# Side-chain changes in a nanobody designed against RelE

The target was the addiction module toxin RelE from Lactobacillaceae: MYAVKYEPQFKKDYKKFKKDHPELIKDFKNTVNQLVNKGKVGDGYDLHPLDKRGGNCSGHFDYHLSDGKVDVVVIYKPHKTNPIIRLVRIGNHGDLFEGKETY

The starting nanobody, numbered sequentially along its chain, was: QVQLVEYGGGSVQAGGYLRLSCVASGSTSSIYLTGWYRQAPGKERELVASIHSDGRTFYADSVKGRFTISRDNAKNTVYLQMNSLKPEDTAVYYCAALSVVSFSSAYWGQGTQVTVSS

The predicted pose of the binder on its target:
Amino acid sequence: MYAVKYEPQFKKDYKKFKKDHPELIKDFKNTVNQLVNKGKVGDGYDLHPLDKRGGNCSGHFDYHLSDGKVDVVVIYKPHKTNPIIRLVRIGNHGDLFEGKETY
Amino acid sequence: QVQLVEYGGGSVQAGGYLRLSCVASGSTSSIYLTGWYRQAPGKERELVASIHSDGRTFYADSVKGRFTISRDNAKNTVYLQMNSLKPEDTAVYYCAALSVVSFSSAYWGQGTQVTVSS
């Protein structure tokens, strides 16, 4: 079993996600259950390694809710050695650019 | 650190075309998502198009079929081909990039003006 941790920016993203897409909350919670139990999401979520073609292997992944019908992406990073997964971002492609720097 | 510079802005008549370039320098190998935003006077900026490092693209509904985003990795450049331009496309266009080093904030260019007259 994996522990799921939420980055501060993910918590902000999630508030907007709940407001914009209340119909997808169940689908998202289902993906968290898969992450807890299996450490990854299933084939129906269009899972991709982040940066694979950029030549930088950062260990992050992205997946899509709603079978891709609605633009909602989740970014997560598994810990290299511990059964820990960090949820980093959730939102549409515009939301991803609107995150805030921590000063 | 990543620096972004936009090129290719200008004035055209409605129905015309322009191609914008976003040239990235610095730690460019860590970039996973690059996007074009635009901001018209008195409006909030909006995402126009984006491209993942693996080539997946996204477009705003208002530009689908008219705009195409592409990337040349050898030149560290992302392009926005804008066809069938309309006066409502008039805005400052900004390039933005997200890096796996700084997930919560984007790098932004200074912007380039696009003006479409009827």

All structures and binding changes described here were predicted by computer, and none was measured experimentally.

Trial 1. The starting design, the first template, received asparagine in place of Ser29 (CDR1), tyrosine in place of Ser53 and asparagine in place of Arg56 (both CDR2). The serines only grazed the target, whereas Arg56 lay against target His48 and formed a salt bridge with target Asp62. Predicted affinity was lower. The variant had no reliable pose, and losing the charge pair was one plausible cause.

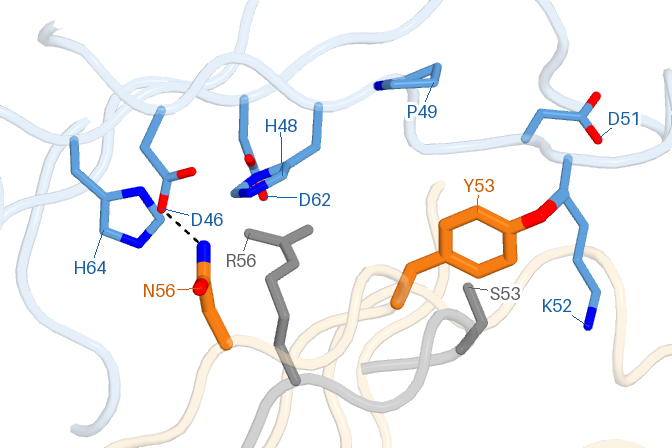
Asparagine in place of Arg56 and tyrosine in place of Ser53 near target His48, Asp51 and Asp62, with old side chains gray, new ones orange and target residues blue. In every panel, a dashed line is a polar contact in that particular model; some don't hold up in repeat predictions, and the text doesn't count them.

Trial 2. Glutamine was put in place of Phe58 (CDR2), which touched target Asp71 and His93, and isoleucine in place of Val100 (CDR3), which touched target Ser58. The modelled interaction got stronger, and this design became the template. Gln58 kept only the His93 contact, while Ile100 still met Ser58. A polar amide may have suited those polar neighbours better than a phenyl ring, though the contacts did not settle which change mattered.

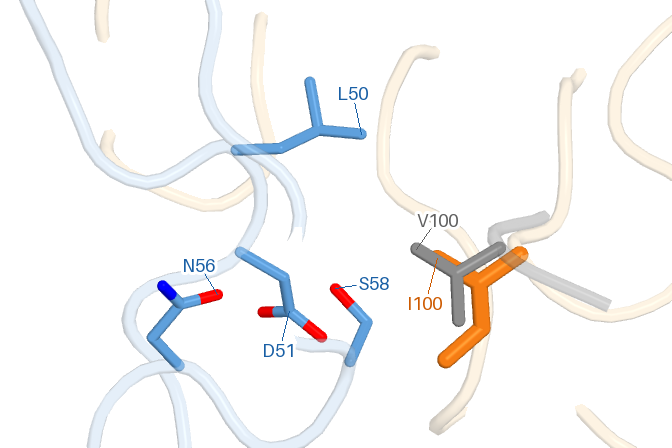
Isoleucine in place of Val100, with target Leu50, Asp51 and Ser58.

Trial 3. Valine went in place of Tyr32 (CDR1), which rested on target Leu50 and Ile75, and leucine in place of Phe103 (CDR3), which rested on target Leu50, His60 and Val88. The predicted effect was positive, and both changes were carried forward. Val32 met target Leu50 and Asp51, while Leu103 kept the old packing and hydrogen-bonded through its backbone to target Arg89. Binder Ile100 now reached target Leu50 and His60, and binder Trp108 reached target Phe97. Smaller side chains probably let the loops settle closer.

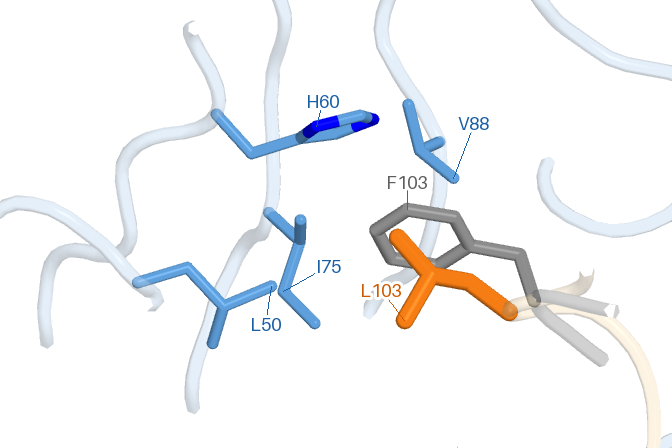
Leucine in place of Phe103, with target Leu50, His60, Ile75 and Val88.

Trial 4. This variant had alanine in place of Ile100, which covered target Leu50, Ser58 and His60, and phenylalanine in place of Leu103, which covered target Leu50, His60 and Val88. Predicted affinity was much lower. Ala100 hardly reached the target, and although Phe103 additionally touched target Ile75 and Arg89, binder Trp108 left target Phe97. The ring apparently could not replace the nonpolar bulk removed at position 100.

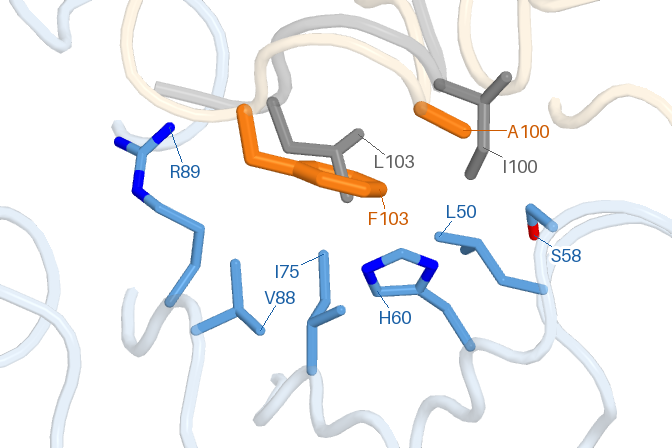
Alanine in place of Ile100 and phenylalanine in place of Leu103, with target Leu50, Ser58, His60 and Val88.

Trial 5. Asparagine was tried in place of His52 (CDR2), which stacked against and hydrogen-bonded to target His93, with proline in place of Ser104 (CDR3), which touched target Gln9 and shared a backbone hydrogen bond with target Lys100. The modelled interaction got far weaker, with no dependable pose. Asparagine lacks a ring, and proline restricts the backbone and has no amide hydrogen, so either could have been responsible.

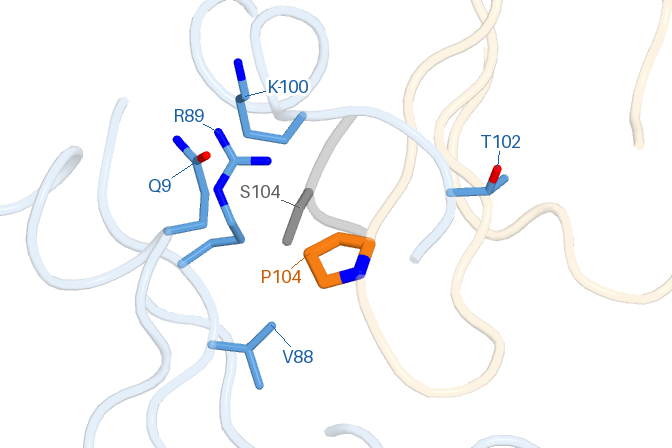
Proline in place of Ser104, with target Gln9, Arg89 and Lys100.

Trial 6. The changes were serine in place of His52, aspartate in place of Ser53 and aspartate in place of Ala96 (CDR3). The old residues engaged target His93, Asp51 and Phe97, respectively. The predicted effect was strongly negative, and the binder could not be placed with confidence. In the template's pose, one new carboxylate would face an acid and the other a nonpolar ring, both probably unfavorable.

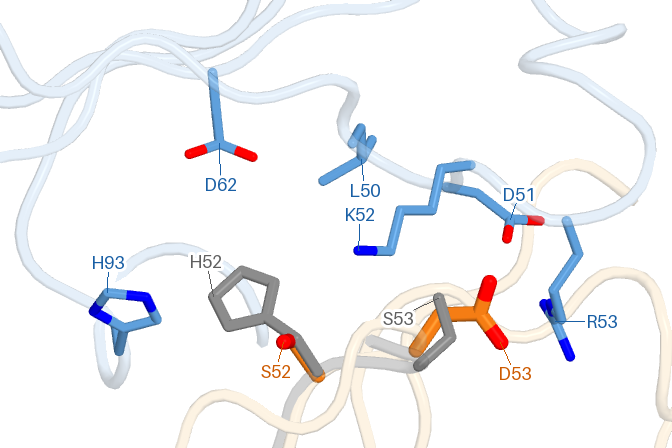
Serine in place of His52 and aspartate in place of Ser53, laid onto the template's pose, with target Asp51, Arg53 and His93.

Trial 7. Isoleucine in place of Thr34 (CDR1), which just brushed target Phe97, was combined with tyrosine in place of Ser53, which hydrogen-bonded to target Asp51. Predicted affinity came out lower. Ile34 gained nothing, while Tyr53 lay on target Leu50 and bonded to the backbone of target Pro49. Framework residues Tyr37 and Leu47 lost target Gly94, suggesting that the binder had shifted to accommodate the added bulk.

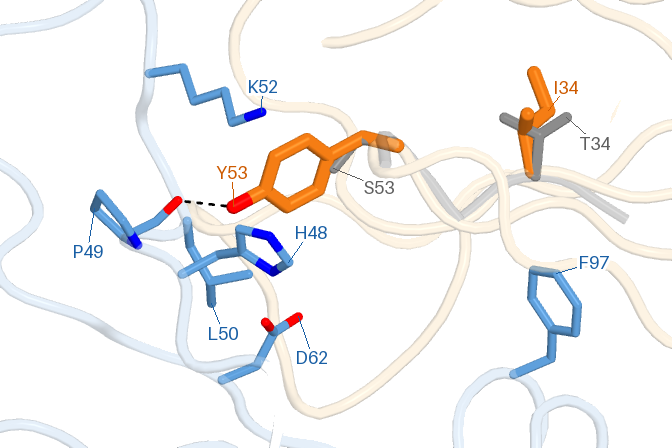
Tyrosine in place of Ser53 and isoleucine in place of Thr34, the old binder laid onto the new pose, with target Pro49, Leu50 and Phe97.

Trial 8. Phenylalanine was put in place of Leu33 (CDR1), which fitted against His93, Leu96 and Phe97 of a target helix, and isoleucine in place of the marginally contacting Thr34. The modelled interaction got much weaker. Phe33 kept those partners and added target Leu50, but binder His52 left target His93 for Leu50. Ile34 remained peripheral. The larger ring may have crowded His52 away from the helix.

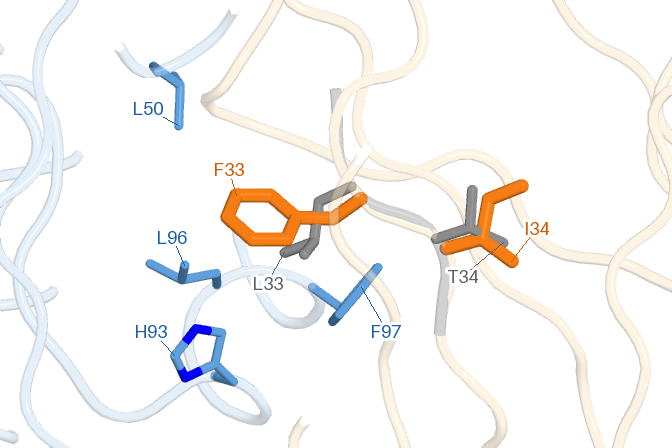
Phenylalanine in place of Leu33 and isoleucine in place of Thr34, with target Leu50, His93, Leu96 and Phe97.

Trial 9. The variant carried phenylalanine in place of Gln58, which touched target His93, and aspartate in place of Ser104, which met target Gln9 and Lys100. The predicted effect was negative. Asp104 kept the serine's contacts and Phe58 regained target Asp71. However, binder Leu33 and His52 no longer packed against target His93, and binder Trp108 lost target Phe97, so the grip on the helix seemed to have loosened.

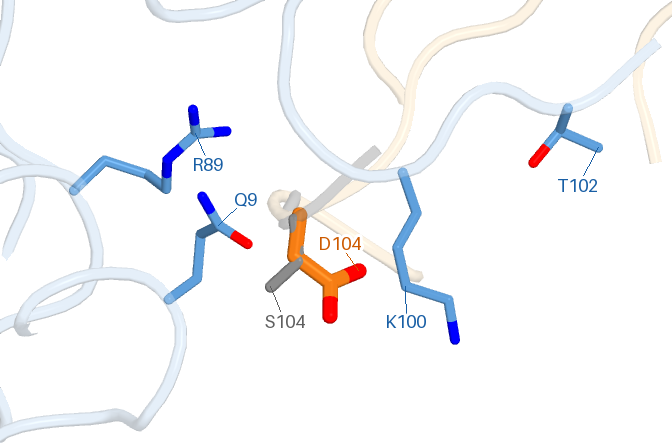
Aspartate in place of Ser104, with target Gln9, Arg89 and Lys100.

Trial 10. Phenylalanine in place of Leu33, on the target helix, was joined by leucine in place of Thr34 and asparagine in place of Ser105 (CDR3). Thr34 only skimmed target Phe97, and Ser105 target Gly99, Glu101 and Thr102. Predicted affinity was far lower. Phe33 again reached target Leu50, Leu34 added nothing and Asn105 met target Lys100. Framework Arg45 lost its salt bridge with target Glu98, and framework Leu47 lost target Phe97. As in trial 8, a ring at position 33 may have displaced its neighbours.

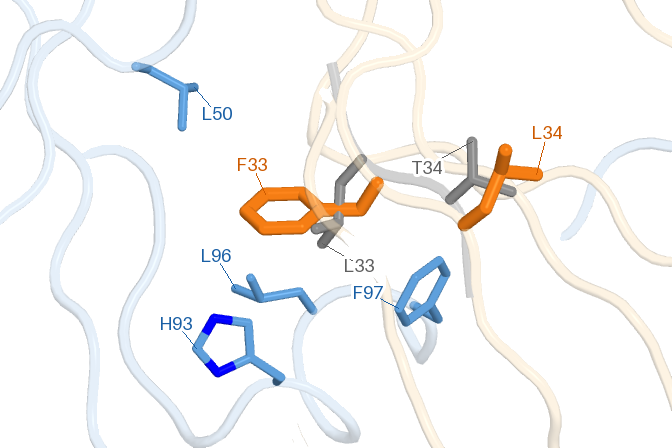
Phenylalanine in place of Leu33 and leucine in place of Thr34, with target Leu50, His93, Leu96 and Phe97.

Trial 11. Glutamine went in place of Ser29, whose backbone hydrogen-bonded to target Arg53, and glutamate in place of Asp54 (CDR2), which touched target Lys52. The modelled interaction became weaker. Glu54 bonded to target His48 and His64, but Gln29 merely grazed target Asp51, and binder Ile31 also lost its backbone bond to Arg53. The new bonds apparently came at the cost of CDR1's hold on that target loop.

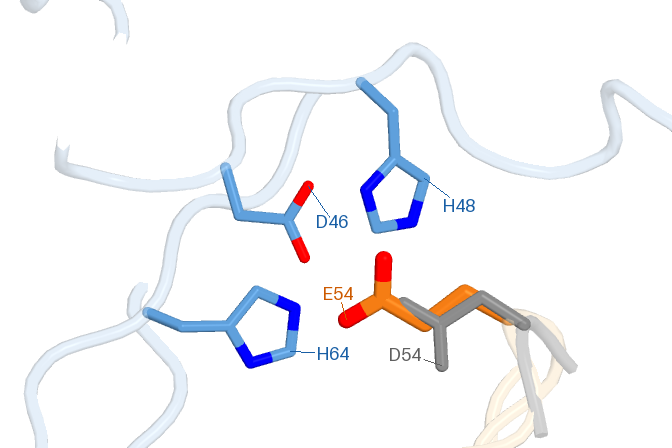
Glutamate in place of Asp54, the old binder laid onto the new pose, with target Asp46, His48 and His64.

Trial 12. Phenylalanine in place of Gln58, beside target His93, was paired with leucine in place of Ser104, beside target Gln9 and Lys100. The predicted effect was large and negative. Leu104 still touched Gln9, but its backbone bond moved to target Gly99. Phe58 reached target Asp71, and the helix packing lost in trial 9 was lost again, implicating the shared phenylalanine. The steeper drop suggested that leucine suited position 104 less than aspartate did.

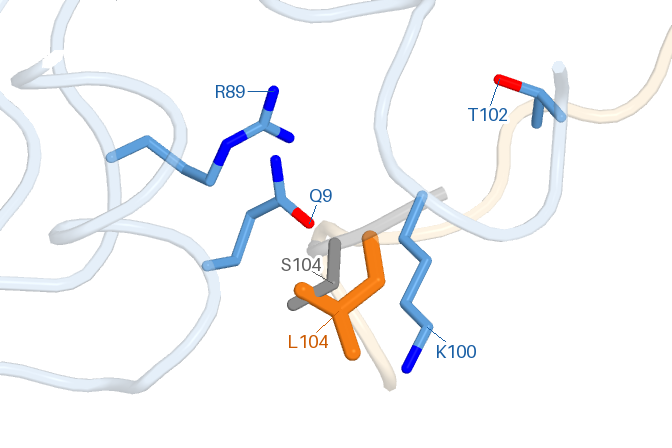
Leucine in place of Ser104, with target Gln9, Arg89 and Lys100.

Trial 13. Tyrosine was introduced in place of both Val32, which touched target Leu50 and Asp51, and His52, which engaged target His93. Predicted affinity was essentially unchanged, and the template was retained. Tyr52 preserved the packing and hydrogen bond with His93, and both tyrosines met target Leu50, with Tyr32 also reaching target Ile75. Binder Leu103 lost Leu50 and binder Ser104 its bond to target Lys100, so gains and losses may have cancelled.

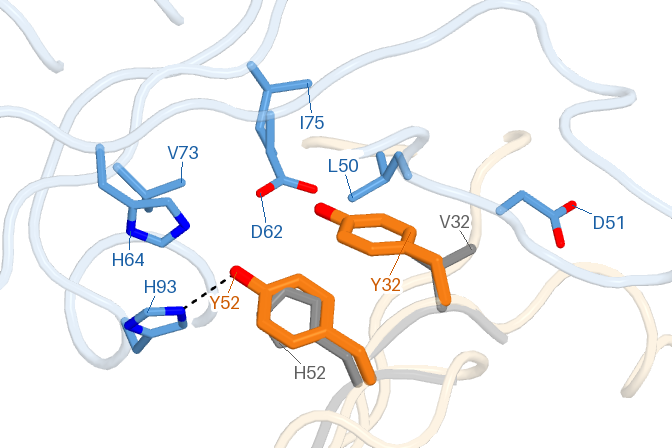
Tyrosine in place of Val32 and His52, with target Leu50, Ile75 and His93.

Trial 14. The changes were valine in place of Leu33, which spanned target His93, Leu96 and Phe97, and tyrosine in place of Ser105, which lightly touched the target's C-terminal loop. The modelled interaction got substantially weaker. Val33 reached only Phe97, framework Leu47 lost that residue, and Tyr105 met target Lys100. Valine was probably too short for the site, where phenylalanine had seemed too large.

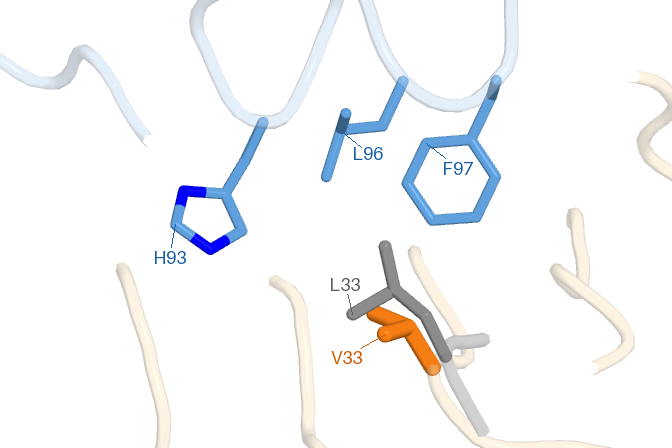
Valine in place of Leu33, with target His93, Leu96 and Phe97.

Trial 15. Tyrosine was put in place of Ile31 (CDR1), whose backbone bonded to target Arg53, and leucine in place of Ile100, which lay on target Leu50, Ser58 and His60. Predicted affinity dropped sharply. Tyr31 made no lasting contact, and Leu100 kept Ser58 but traded Leu50 and His60 for target Asp51. Isoleucine's branch near the backbone may have fitted this surface better, although the lost CDR1 bond could also explain the result.

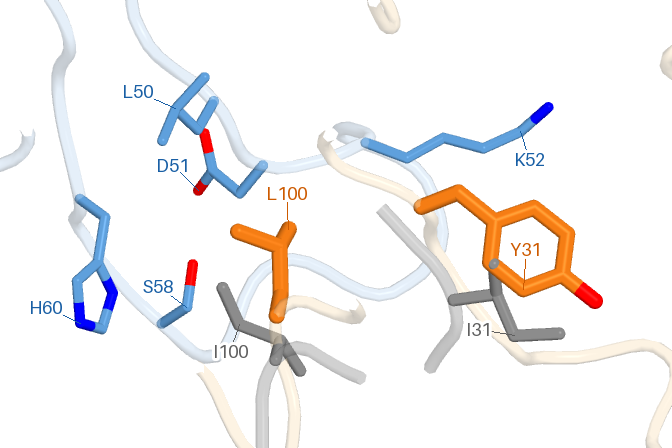
Tyrosine in place of Ile31 and leucine in place of Ile100, with target Leu50, Asp51, Ser58 and His60.

Trial 16. CDR3 received valine in place of Ala96, threonine in place of Leu98 and valine in place of Leu103. Ala96 had touched target Phe97, Leu98 target Leu96 and Phe97, and Leu103 target Leu50, His60 and Val88. The predicted effect was strongly negative, and no trustworthy pose emerged. Shortening both leucines while enlarging the alanine probably spoiled the nonpolar fit.

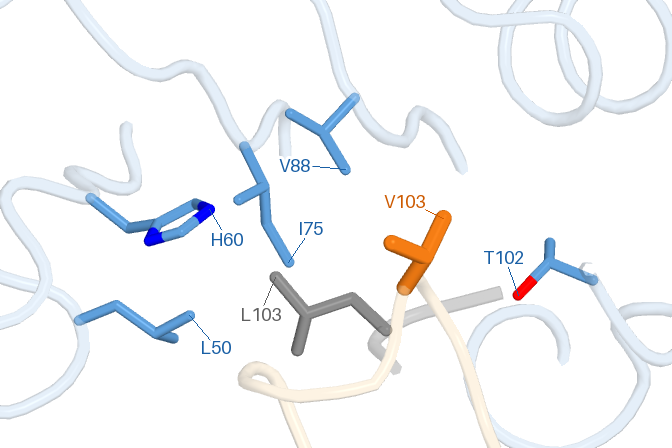
Valine in place of Leu103, laid onto the template's pose, with target Leu50, His60 and Val88.

Trial 17. Serine in place of His52, the partner of target His93, was combined with glutamate in place of Asp54, which touched target Lys52. The modelled interaction was far weaker. Ser52 made no consistent contact, while Glu54 bonded to the Lys52 backbone but lay close to the like charge of target Asp51. Together with trials 5, 6 and 13, this suggested that position 52 needed a ring able to hydrogen-bond to His93.

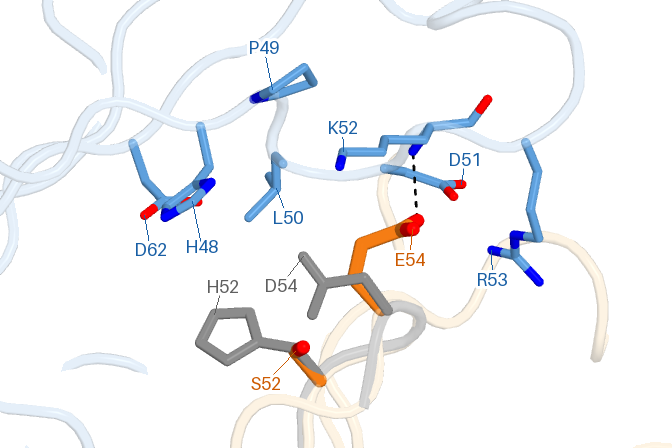
Serine in place of His52 and glutamate in place of Asp54, the old binder shown with target Asp51, Lys52 and Asp62.

Trial 18. Phenylalanine went in place of Leu103, seated on target Leu50, His60 and Val88, and arginine in place of Ser105, at the edge of the target's C-terminal loop. Predicted affinity was much lower. Both new residues lay against target Glu101, and binder Ile100 lost target Leu50 and Ser58. CDR3 seemed to have left its site, perhaps drawn by arginine's charge, since phenylalanine had occupied that site in other designs.

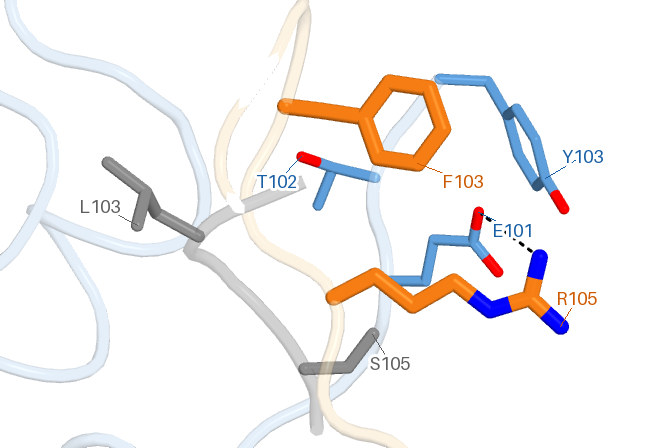
Phenylalanine in place of Leu103 and arginine in place of Ser105, the old binder laid onto the new pose, with target Glu101, Thr102 and Tyr103.

Trial 19. The variant had lysine in place of Ser29, methionine in place of Ser102 (CDR3) and threonine in place of Ser104. Ser29 had a backbone bond to target Arg53, Ser102 had no stable partner, and Ser104 met target Gln9 and Lys100. The modelled interaction got stronger, and all three changes were kept. Lys29 retained the backbone bond, and Met102 rested on target Thr102. Thr104 kept the serine's contacts while touching target Glu101 and bonding to its backbone. The wider hold on the target's C-terminal loop probably helped.

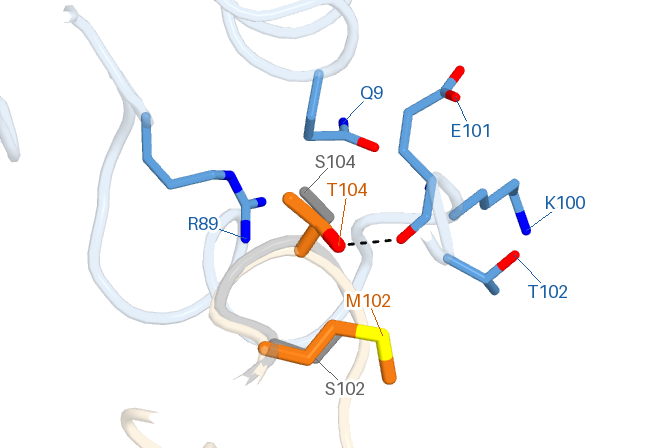
Methionine in place of Ser102 and threonine in place of Ser104, with target Gln9, Lys100, Glu101 and Thr102.

The best design combined the changes of trials 2, 3 and 19, and had a confidently modelled interface and much higher predicted affinity than the start: QVQLVEYGGGSVQAGGYLRLSCVASGSTKSIVLTGWYRQAPGKERELVASIHSDGRTQYADSVKGRFTISRDNAKNTVYLQMNSLKPEDTAVYYCAALSIVMLTSAYWGQGTQVTVSS

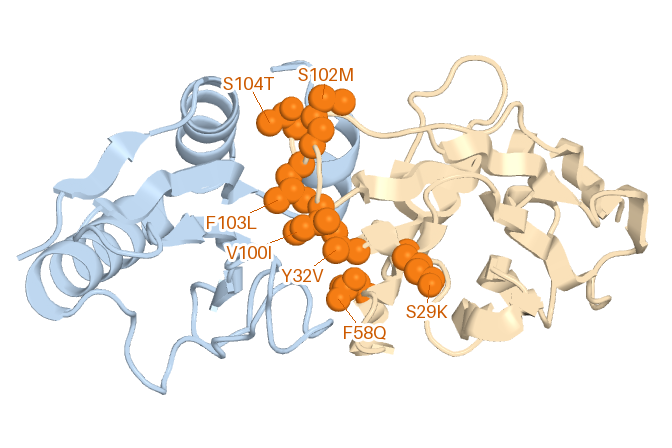
The final complex, with the target pale blue, the binder pale orange and side chains that differ from the start as orange spheres.

Because changes always came in groups, preferences at single positions remained inferences. The predictions favored a close nonpolar fit around the target helix bearing His93, Leu96 and Phe97, supplied by binder Leu33, Tyr37, Leu47, Ala96, Leu98 and Trp108. Beside target His93, they favored histidine at binder position 52, with tyrosine apparently tolerated, and glutamine at 58. On the surface formed by target Leu50, His60 and Val88, they favored medium-sized aliphatic residues, namely binder Ile100 and Leu103, with Val32 alongside.

Around these patches, the favored designs kept salt bridges from binder Arg45 to target Glu98 and from binder Arg56 to target Asp62, along with CDR1 backbone bonds to target Arg53. At the target's C-terminal loop, the predictions favored a small hydroxyl side chain at binder position 104, threonine in the best design, together with Met102 and Ser105. They disfavored variants that resized binder Leu33, altered Ile100, removed the ring at 52, enlarged Ser105 or brought acids near target Asp51 or Phe97. New contacts were generally not favored when they displaced the binder from the helix or from the Leu50 surface.